# Fitting a minibinder to a proline-rich surface

Proline is an awkward residue to bind. It has no charge and no backbone NH to donate a hydrogen bond, offering only a carbonyl and a small nonpolar ring. This site on a DUF2249 domain-containing protein from Halorubrum presented several prolines, mixed with a phenylalanine, a leucine and polar side chains, to an 89-residue helical minibinder.

Target sequence: MELETAALERTDAPADRPVETLDVRDLGPPEPLRQTLELLADLPDETVLVQRNDRAPQFLYPKLDDRGYAHETIEADGAVVTAIWMAGDDTGVSDETVADGTDEEGDR

Starting binder: SYEEALKEVRKKLKELIKLVKKVKKNKEVKEKEELSQILKLLEMVKDADPDPIIEALAIGRKLIEEKAKTSPKLKKILDRIMEILYIMN

Structure prediction before any mutation:
């Protein structure tokens, strides 16, 4: 809960999107890697995943990059927290920005 | 960084290989076949990319985890396997 807030405030993760959490500290390898990737595949693209680990998940990062996820890791309250979201602003910027932004500005 | 973490993993793999060889030579250790399999796996992956390393360590863990509950020398090996796997978590 508090770690979710810290992740959203201290990273570039979209702050106005649904948030899902996954705590992998009690999982033995390779479950943190496997479960994180499996959950991301099941989540809606707009959902931000906040992973709690006891260390930076260095070997997860290339797999996230390959799948188009942005990610940022912080240390908060003795835990290592990684925020994961779809890259490229399409989750932090409305899909309708081109259409809606034009329409909204056109109305005014 | 990824590179620093991988360098640490490979360093600890080499230390683990030495530990497994030492334990395998101990006359009181009966798990010679398990340790030979672990050693073969570790030698195959000592310079590999992360996924083969994780797989080899997971197999090694499974080969000895039950017996390590009553064997301090196998527990030492298991602890090192888990240490490396947690670096890779």
């Amino acid at each position: 809960m508090e770690l979710e807030t810290a992740a959203l405030e201290r990273t570039d993760a979209p702050a106005d999107r649904p948030v899902e959490t996954l705590d992998v500290r009690d999982l033995g390898p390779p479950e943190p890697l496997r479960q994180t990737l499996e959950l991301l595949a099941d989540l809606p693209d707009e959902t931000v995943l906040v992973q709690r680990n006891d260390r930076a998940p260095q070997f997860l990062y290339p797999k996230l990059d390959d799948r188009g996820y942005a990610h940022e890791t912080i240390e908060a309250d003795g835990a290592v927290v990684t925020a994961i979201w779809m890259a490229g602003d399409d989750t932090g910027v409305s899909d309708e920005t081109v259409a809606d932004g034009t329409d909204e500005e056109g109305d005014r | 960084s990824y590179e620093e973490a991988l360098k640490e993993v490979r360093k600890k793999l080499k230390e683990l290989i030495k530990l497994v060889k030492k334990v395998k030579k101990n006359k009181e250790v009966k798990e010679k076949e398990e340790l030979s399999q672990i050693l073969k796996l570790l030698e195959m992956v000592k310079d590999a990319d992360p996924d083969p390393i994780i797989e080899a360590l997971a197999i090694g863990r499974k080969l000895i985890e039950e017996k390590a509950k009553t064997s301090p020398k196998l527990k030492k090996i298991l602890d090192r396997i888990m240490e490396i796997l947690y670096i890779m978590n």

Every structure and binding outcome here was predicted, and none was measured. Each mutant was built from the best binder so far, the working design, and compared with it. Target residues are labelled as such, and all others belong to the binder.

## The ends of the binder

The first mutant was Y2->N/M88->Y. Y2 lay against target F59 and P62 and made a backbone hydrogen bond to target Q58, while M88 also touched target F59. Computed binding was weaker. The mutant could not be placed reliably, perhaps because two partners of target F59 had changed at once.

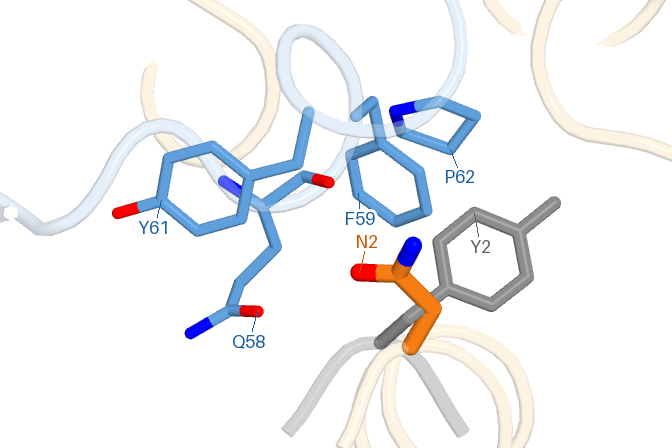
Y2->N overlaid on the earlier pose near target Q58, F59, Y61 and P62, with the old side chain gray, the new one orange and target residues blue. Each close-up shows one of several predicted models, with close polar atoms joined by dashes; the description keeps to bonds found in a majority of the models.

In S1->Y/L85->I, the serine had only grazed target Q58, and the leucine had rested on target P29. Predicted affinity declined, and no dependable pose emerged. Either the bulky tyrosine or the reshaped proline contact could have been responsible.

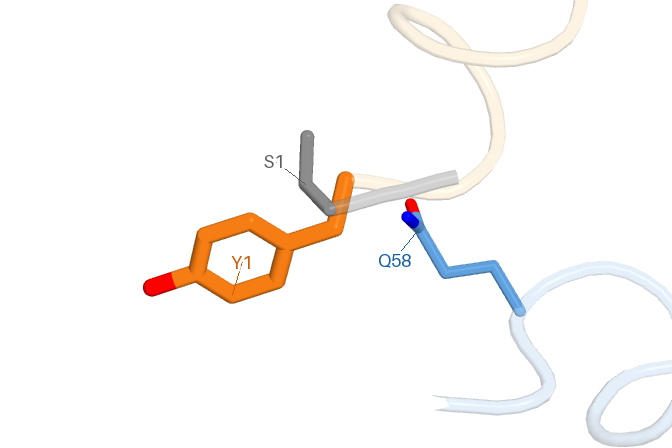
S1->Y beside target Q58.

Next came A5->S/N89->Q. A5 touched target Q58 and F59, while N89 met target P29 and P32 and made a backbone hydrogen bond to target N53. Modelled binding was indistinguishable from that of the working design, which was retained. S5 kept only target F59, and Q89 touched target P32 and hydrogen-bonded to target D54, so gains may have offset losses.

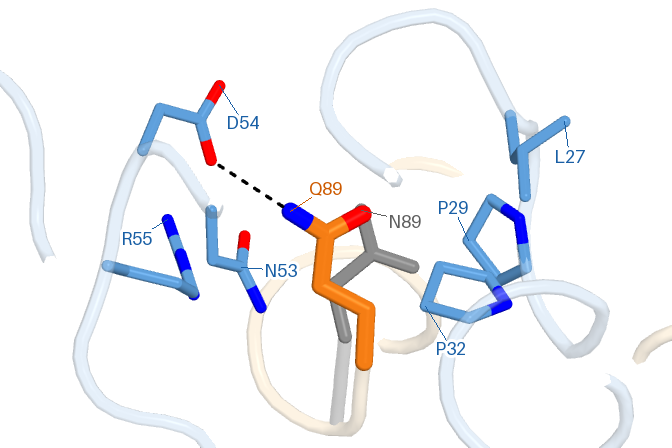
N89->Q near target P29, P32, N53 and D54, with the old binder overlaid on the new pose.

## Helices 3 and 4, facing prolines and a lysine

M82->W enlarged a helix 4 residue that just brushed target P29. The mutant was predicted to bind about equally well and was set aside. Tryptophan settled against that proline, but the added contact apparently brought little.

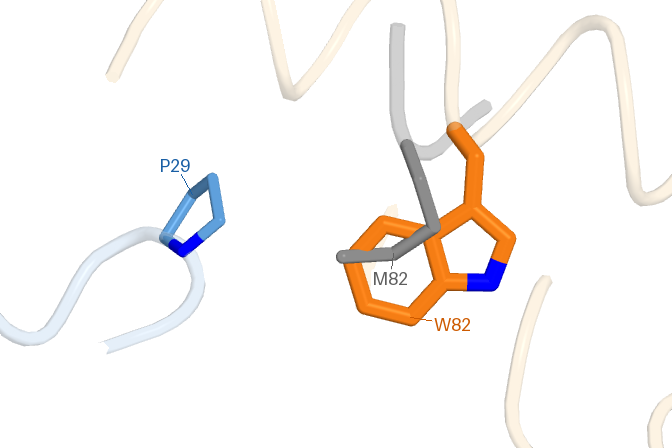
M82->W beside target P29.

D51->Q neutralized the helix 3 aspartate that formed a salt bridge with target K63. Binding was computed to weaken. The pose became uncertain, plausibly because glutamine gave up the charge pairing without supplying anything in return.

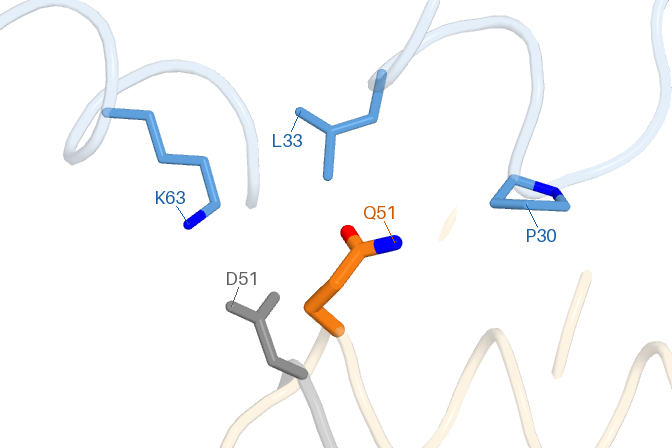
D51->Q near target P30, L33 and K63.

D51->W/Y86->T replaced the same aspartate along with Y86, which lay on target P29 and R55 and made a backbone hydrogen bond to the latter. In silico, affinity was on par with the working design, and neither mutation was kept. W51 spread across target L33, R34, L37 and K63, while T86 scarcely reached its neighbors. A5 lost target Q58, and V9 lost target F59. The broad indole ring may have compensated for these losses and the missing salt bridge.

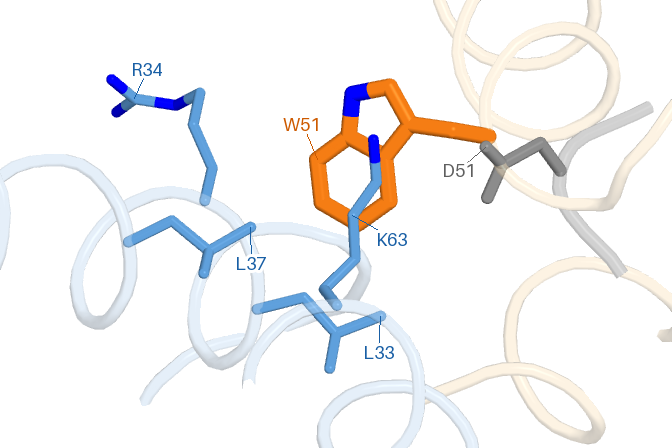
D51->W among target L33, R34, L37 and K63.

A58->V added two methyl groups at a helix 3 position with no steady target contact. Predicted binding was superior, and this became the working design. V58 reached target P30, and R61 gained a hydrogen bond to the backbone of target P29. Valine probably filled a gap beside the proline ring.

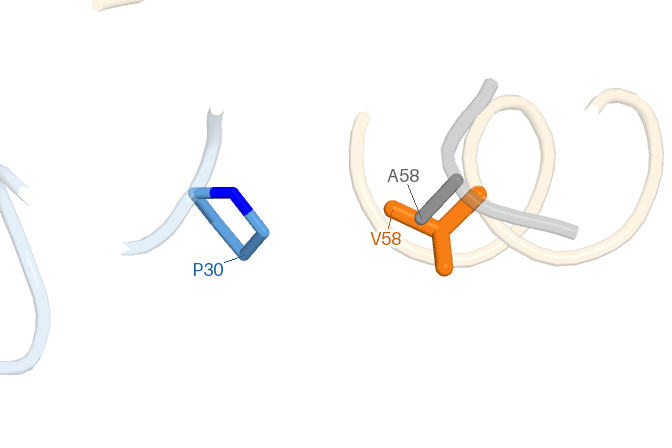
A58->V beside target P30.

Y2->Q/D51->T changed both the ring covering target F59 and P62 and the charge paired with target K63. The models made this a far weaker binder. No trustworthy pose remained, though removing aromatic packing and a salt bridge together was a likely cause.

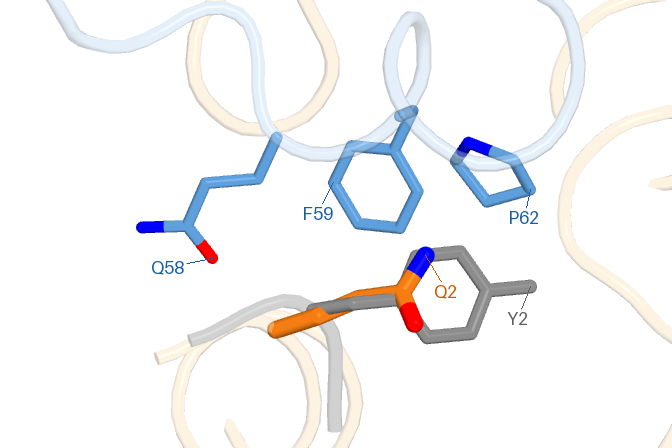
Y2->Q near target Q58, F59 and P62.

R61->K/L85->V shortened two partners of target P29, one hydrogen-bonded to its backbone and one resting against it. Computed binding weakened. V85 still touched the proline, but K61 made no lasting contact, suggesting that positive charge could not substitute for arginine's reach and geometry. The valine may also have contributed.

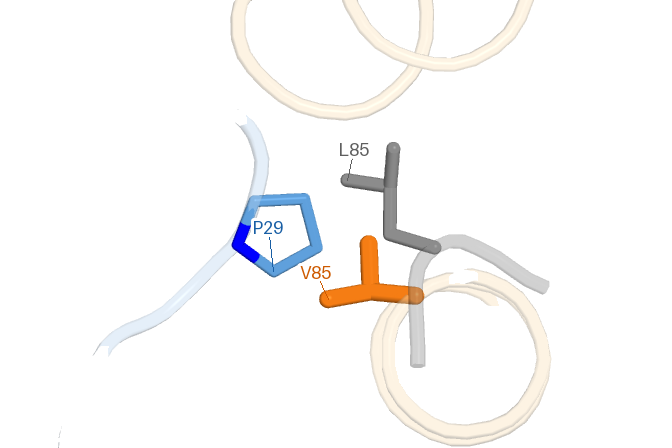
L85->V beside target P29.

## The C-terminal tip

I77->V/N89->T combined a helix 4 position lacking steady target contact with the terminal residue, which sat on target P29 and P32. Predicted affinity improved greatly, and both mutations were carried forward. T89 lay against target P30 and L33 and formed a backbone-to-backbone hydrogen bond with that leucine. Y86 gained a hydrogen bond to target D54 and packing on target R55, while I54 lost target P30. The tip seemed to have found a better seat, although V77, still away from the target, could have helped indirectly.

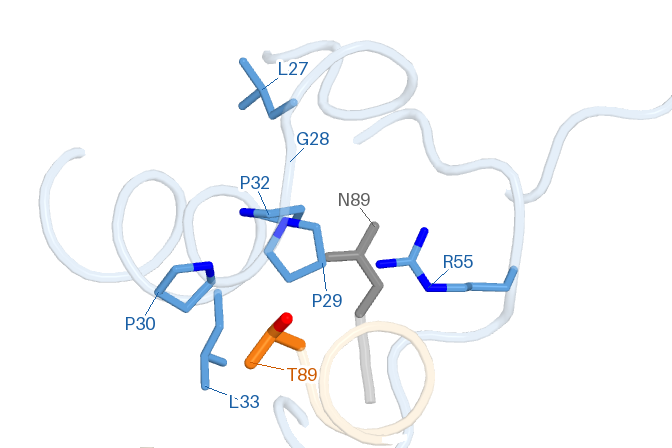
N89->T near target P29, P30, P32 and L33.

## The target phenylalanine and its surroundings

V9->F put an aromatic ring where a helix 1 valine touched target F59. Against the working design, modelled binding was far inferior. F9 still met the same residue, so the contacts did not explain the drop; crowding was one possibility.

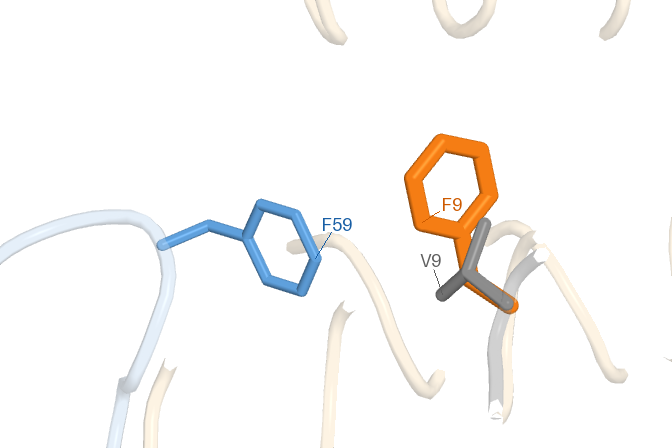
V9->F beside target F59.

R61->V/M88->I replaced the arginine bonded to the backbone of target P29 and the methionine on target F59. This mutant was expected to be the weaker binder. I88 kept its partner, whereas V61 had none. Both the lost hydrogen bond and isoleucine's shape could have mattered.

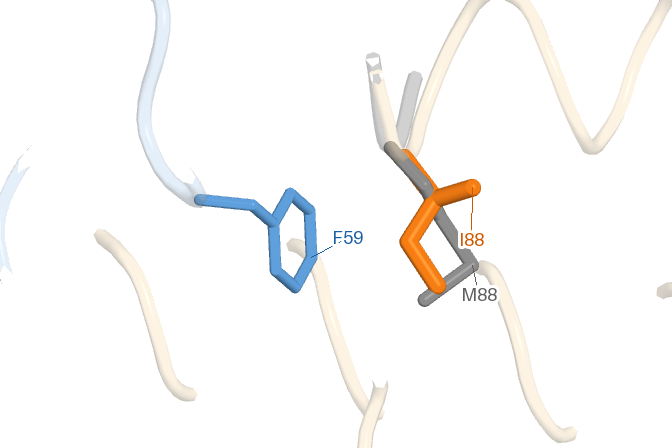
M88->I beside target F59.

In Y2->F/K62->D, the tyrosine had contacted target Q58, F59 and P62, while the lysine had no stable partner on the target. Computed binding tightened, and both mutations joined the working design. F2 preserved the packing and backbone hydrogen bond, and D62 stayed off the target. The hydroxyl thus looked dispensable, but the contacts did not reveal which mutation helped.

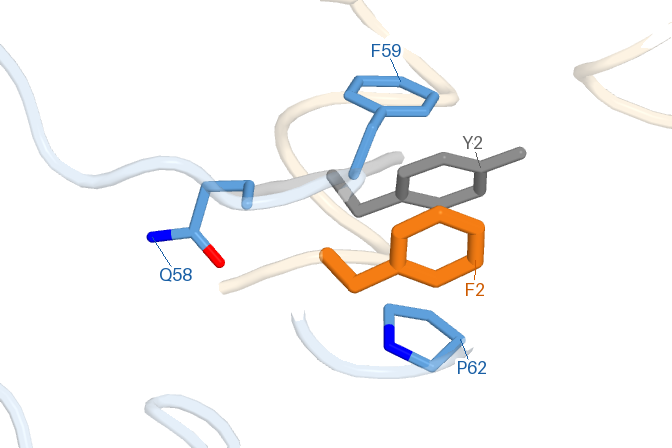
Y2->F near target Q58, F59 and P62.

D51->L/M82->E altered the salt bridge partner of target K63 and a methionine that by now rested on target P29. Affinity declined in silico. L51 only skimmed the lysine, and E82 lost steady contact. Leucine perhaps lacked the breadth to compensate as tryptophan might have, and a carboxylate was an unlikely match for a proline ring.

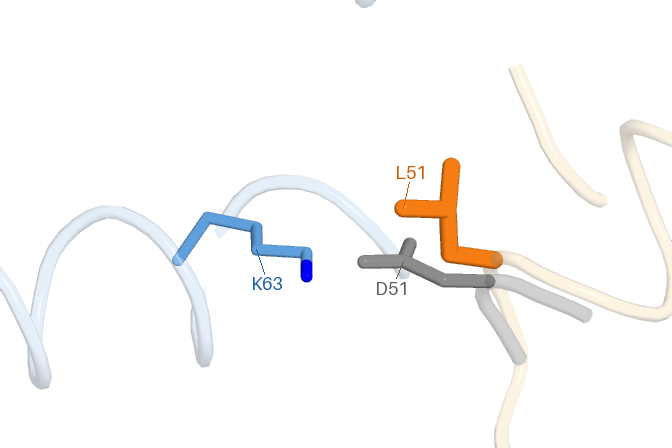
D51->L beside target K63.

V9->I/L85->F enlarged residues lying on target F59 and P29, respectively. Predicted binding was much poorer. Both kept their partners, and F85 also reached target P30, while Y86 gained a hydrogen bond to target R55 but stopped packing on target D54. The extra bulk may have disturbed an already close fit.

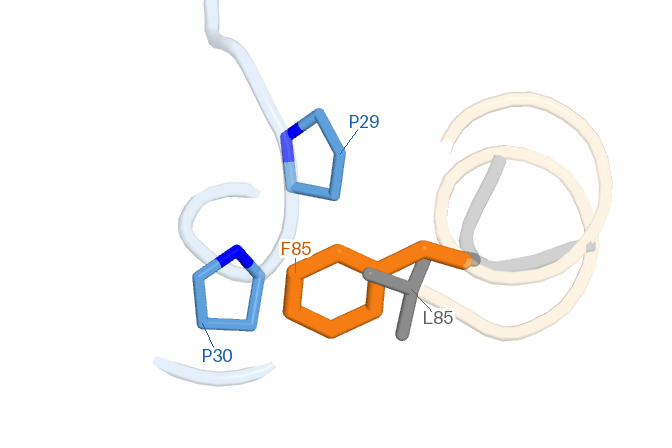
L85->F near target P29 and P30, with the old binder overlaid on the new pose.

M88->I, this time alone, revisited the methionine against target F59. The mutant was predicted to be a far weaker binder. I88 still touched the ring, but A5 lost target Q58. Isoleucine branches next to the backbone and probably could not adapt to the space as flexible methionine did.

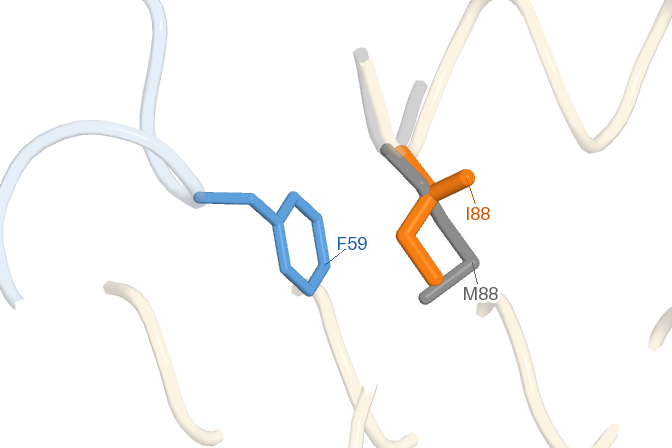
The single mutation M88->I beside target F59.

## What this surface wants

The best design carried Y2->F/A58->V/K62->D/I77->V/N89->T. It had a confidently modelled interface and was predicted to bind far better than the starting binder.

Final binder: SFEEALKEVRKKLKELIKLVKKVKKNKEVKEKEELSQILKLLEMVKDADPDPIIEALVIGRDLIEEKAKTSPKLKKVLDRIMEILYIMT

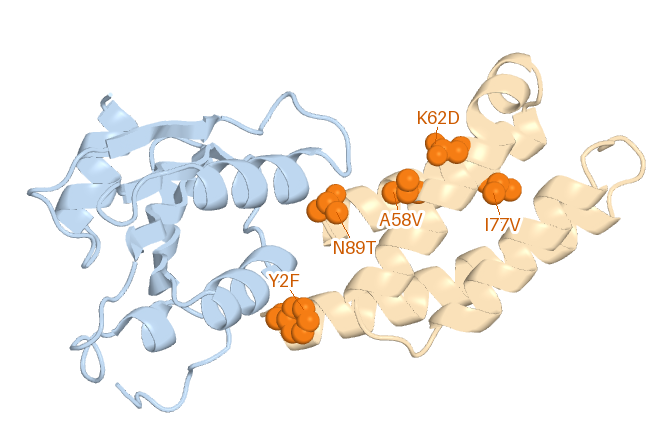
The whole final complex, with the target pale blue, the binder pale orange and side chains that differ from the start as orange spheres.

The predictions favored a close nonpolar fit around target F59, built from F2, A5, L6, V9, P50 and M88. Within it, they preferred a small valine at 9, a flexible methionine at 88 and, judging from double mutants, an aromatic ring at 2.

Target P29 and P30 were best served by moderately sized side chains: V58, M82, L85 and T89. Only V58 showed its predicted benefit in isolation, since T89 arrived with V77, just as F2 arrived with D62. Polar contacts completed the interface, with D51 pairing with target K63, Y86 hydrogen-bonding to target D54 and R55, and the backbone of T89 meeting that of target L33. Arginine seemed the safer choice at 61, though its hydrogen bond was absent from the final model.

The predictions argued against extra bulk at 9, isoleucine at 88, polar amides at 2 and giving up the charge at 51 without broad replacement packing. Every double mutant that altered L85 also fared worse. On this surface, keeping or adding a contact was often not enough, and the shape of the side chain making it appeared to matter more.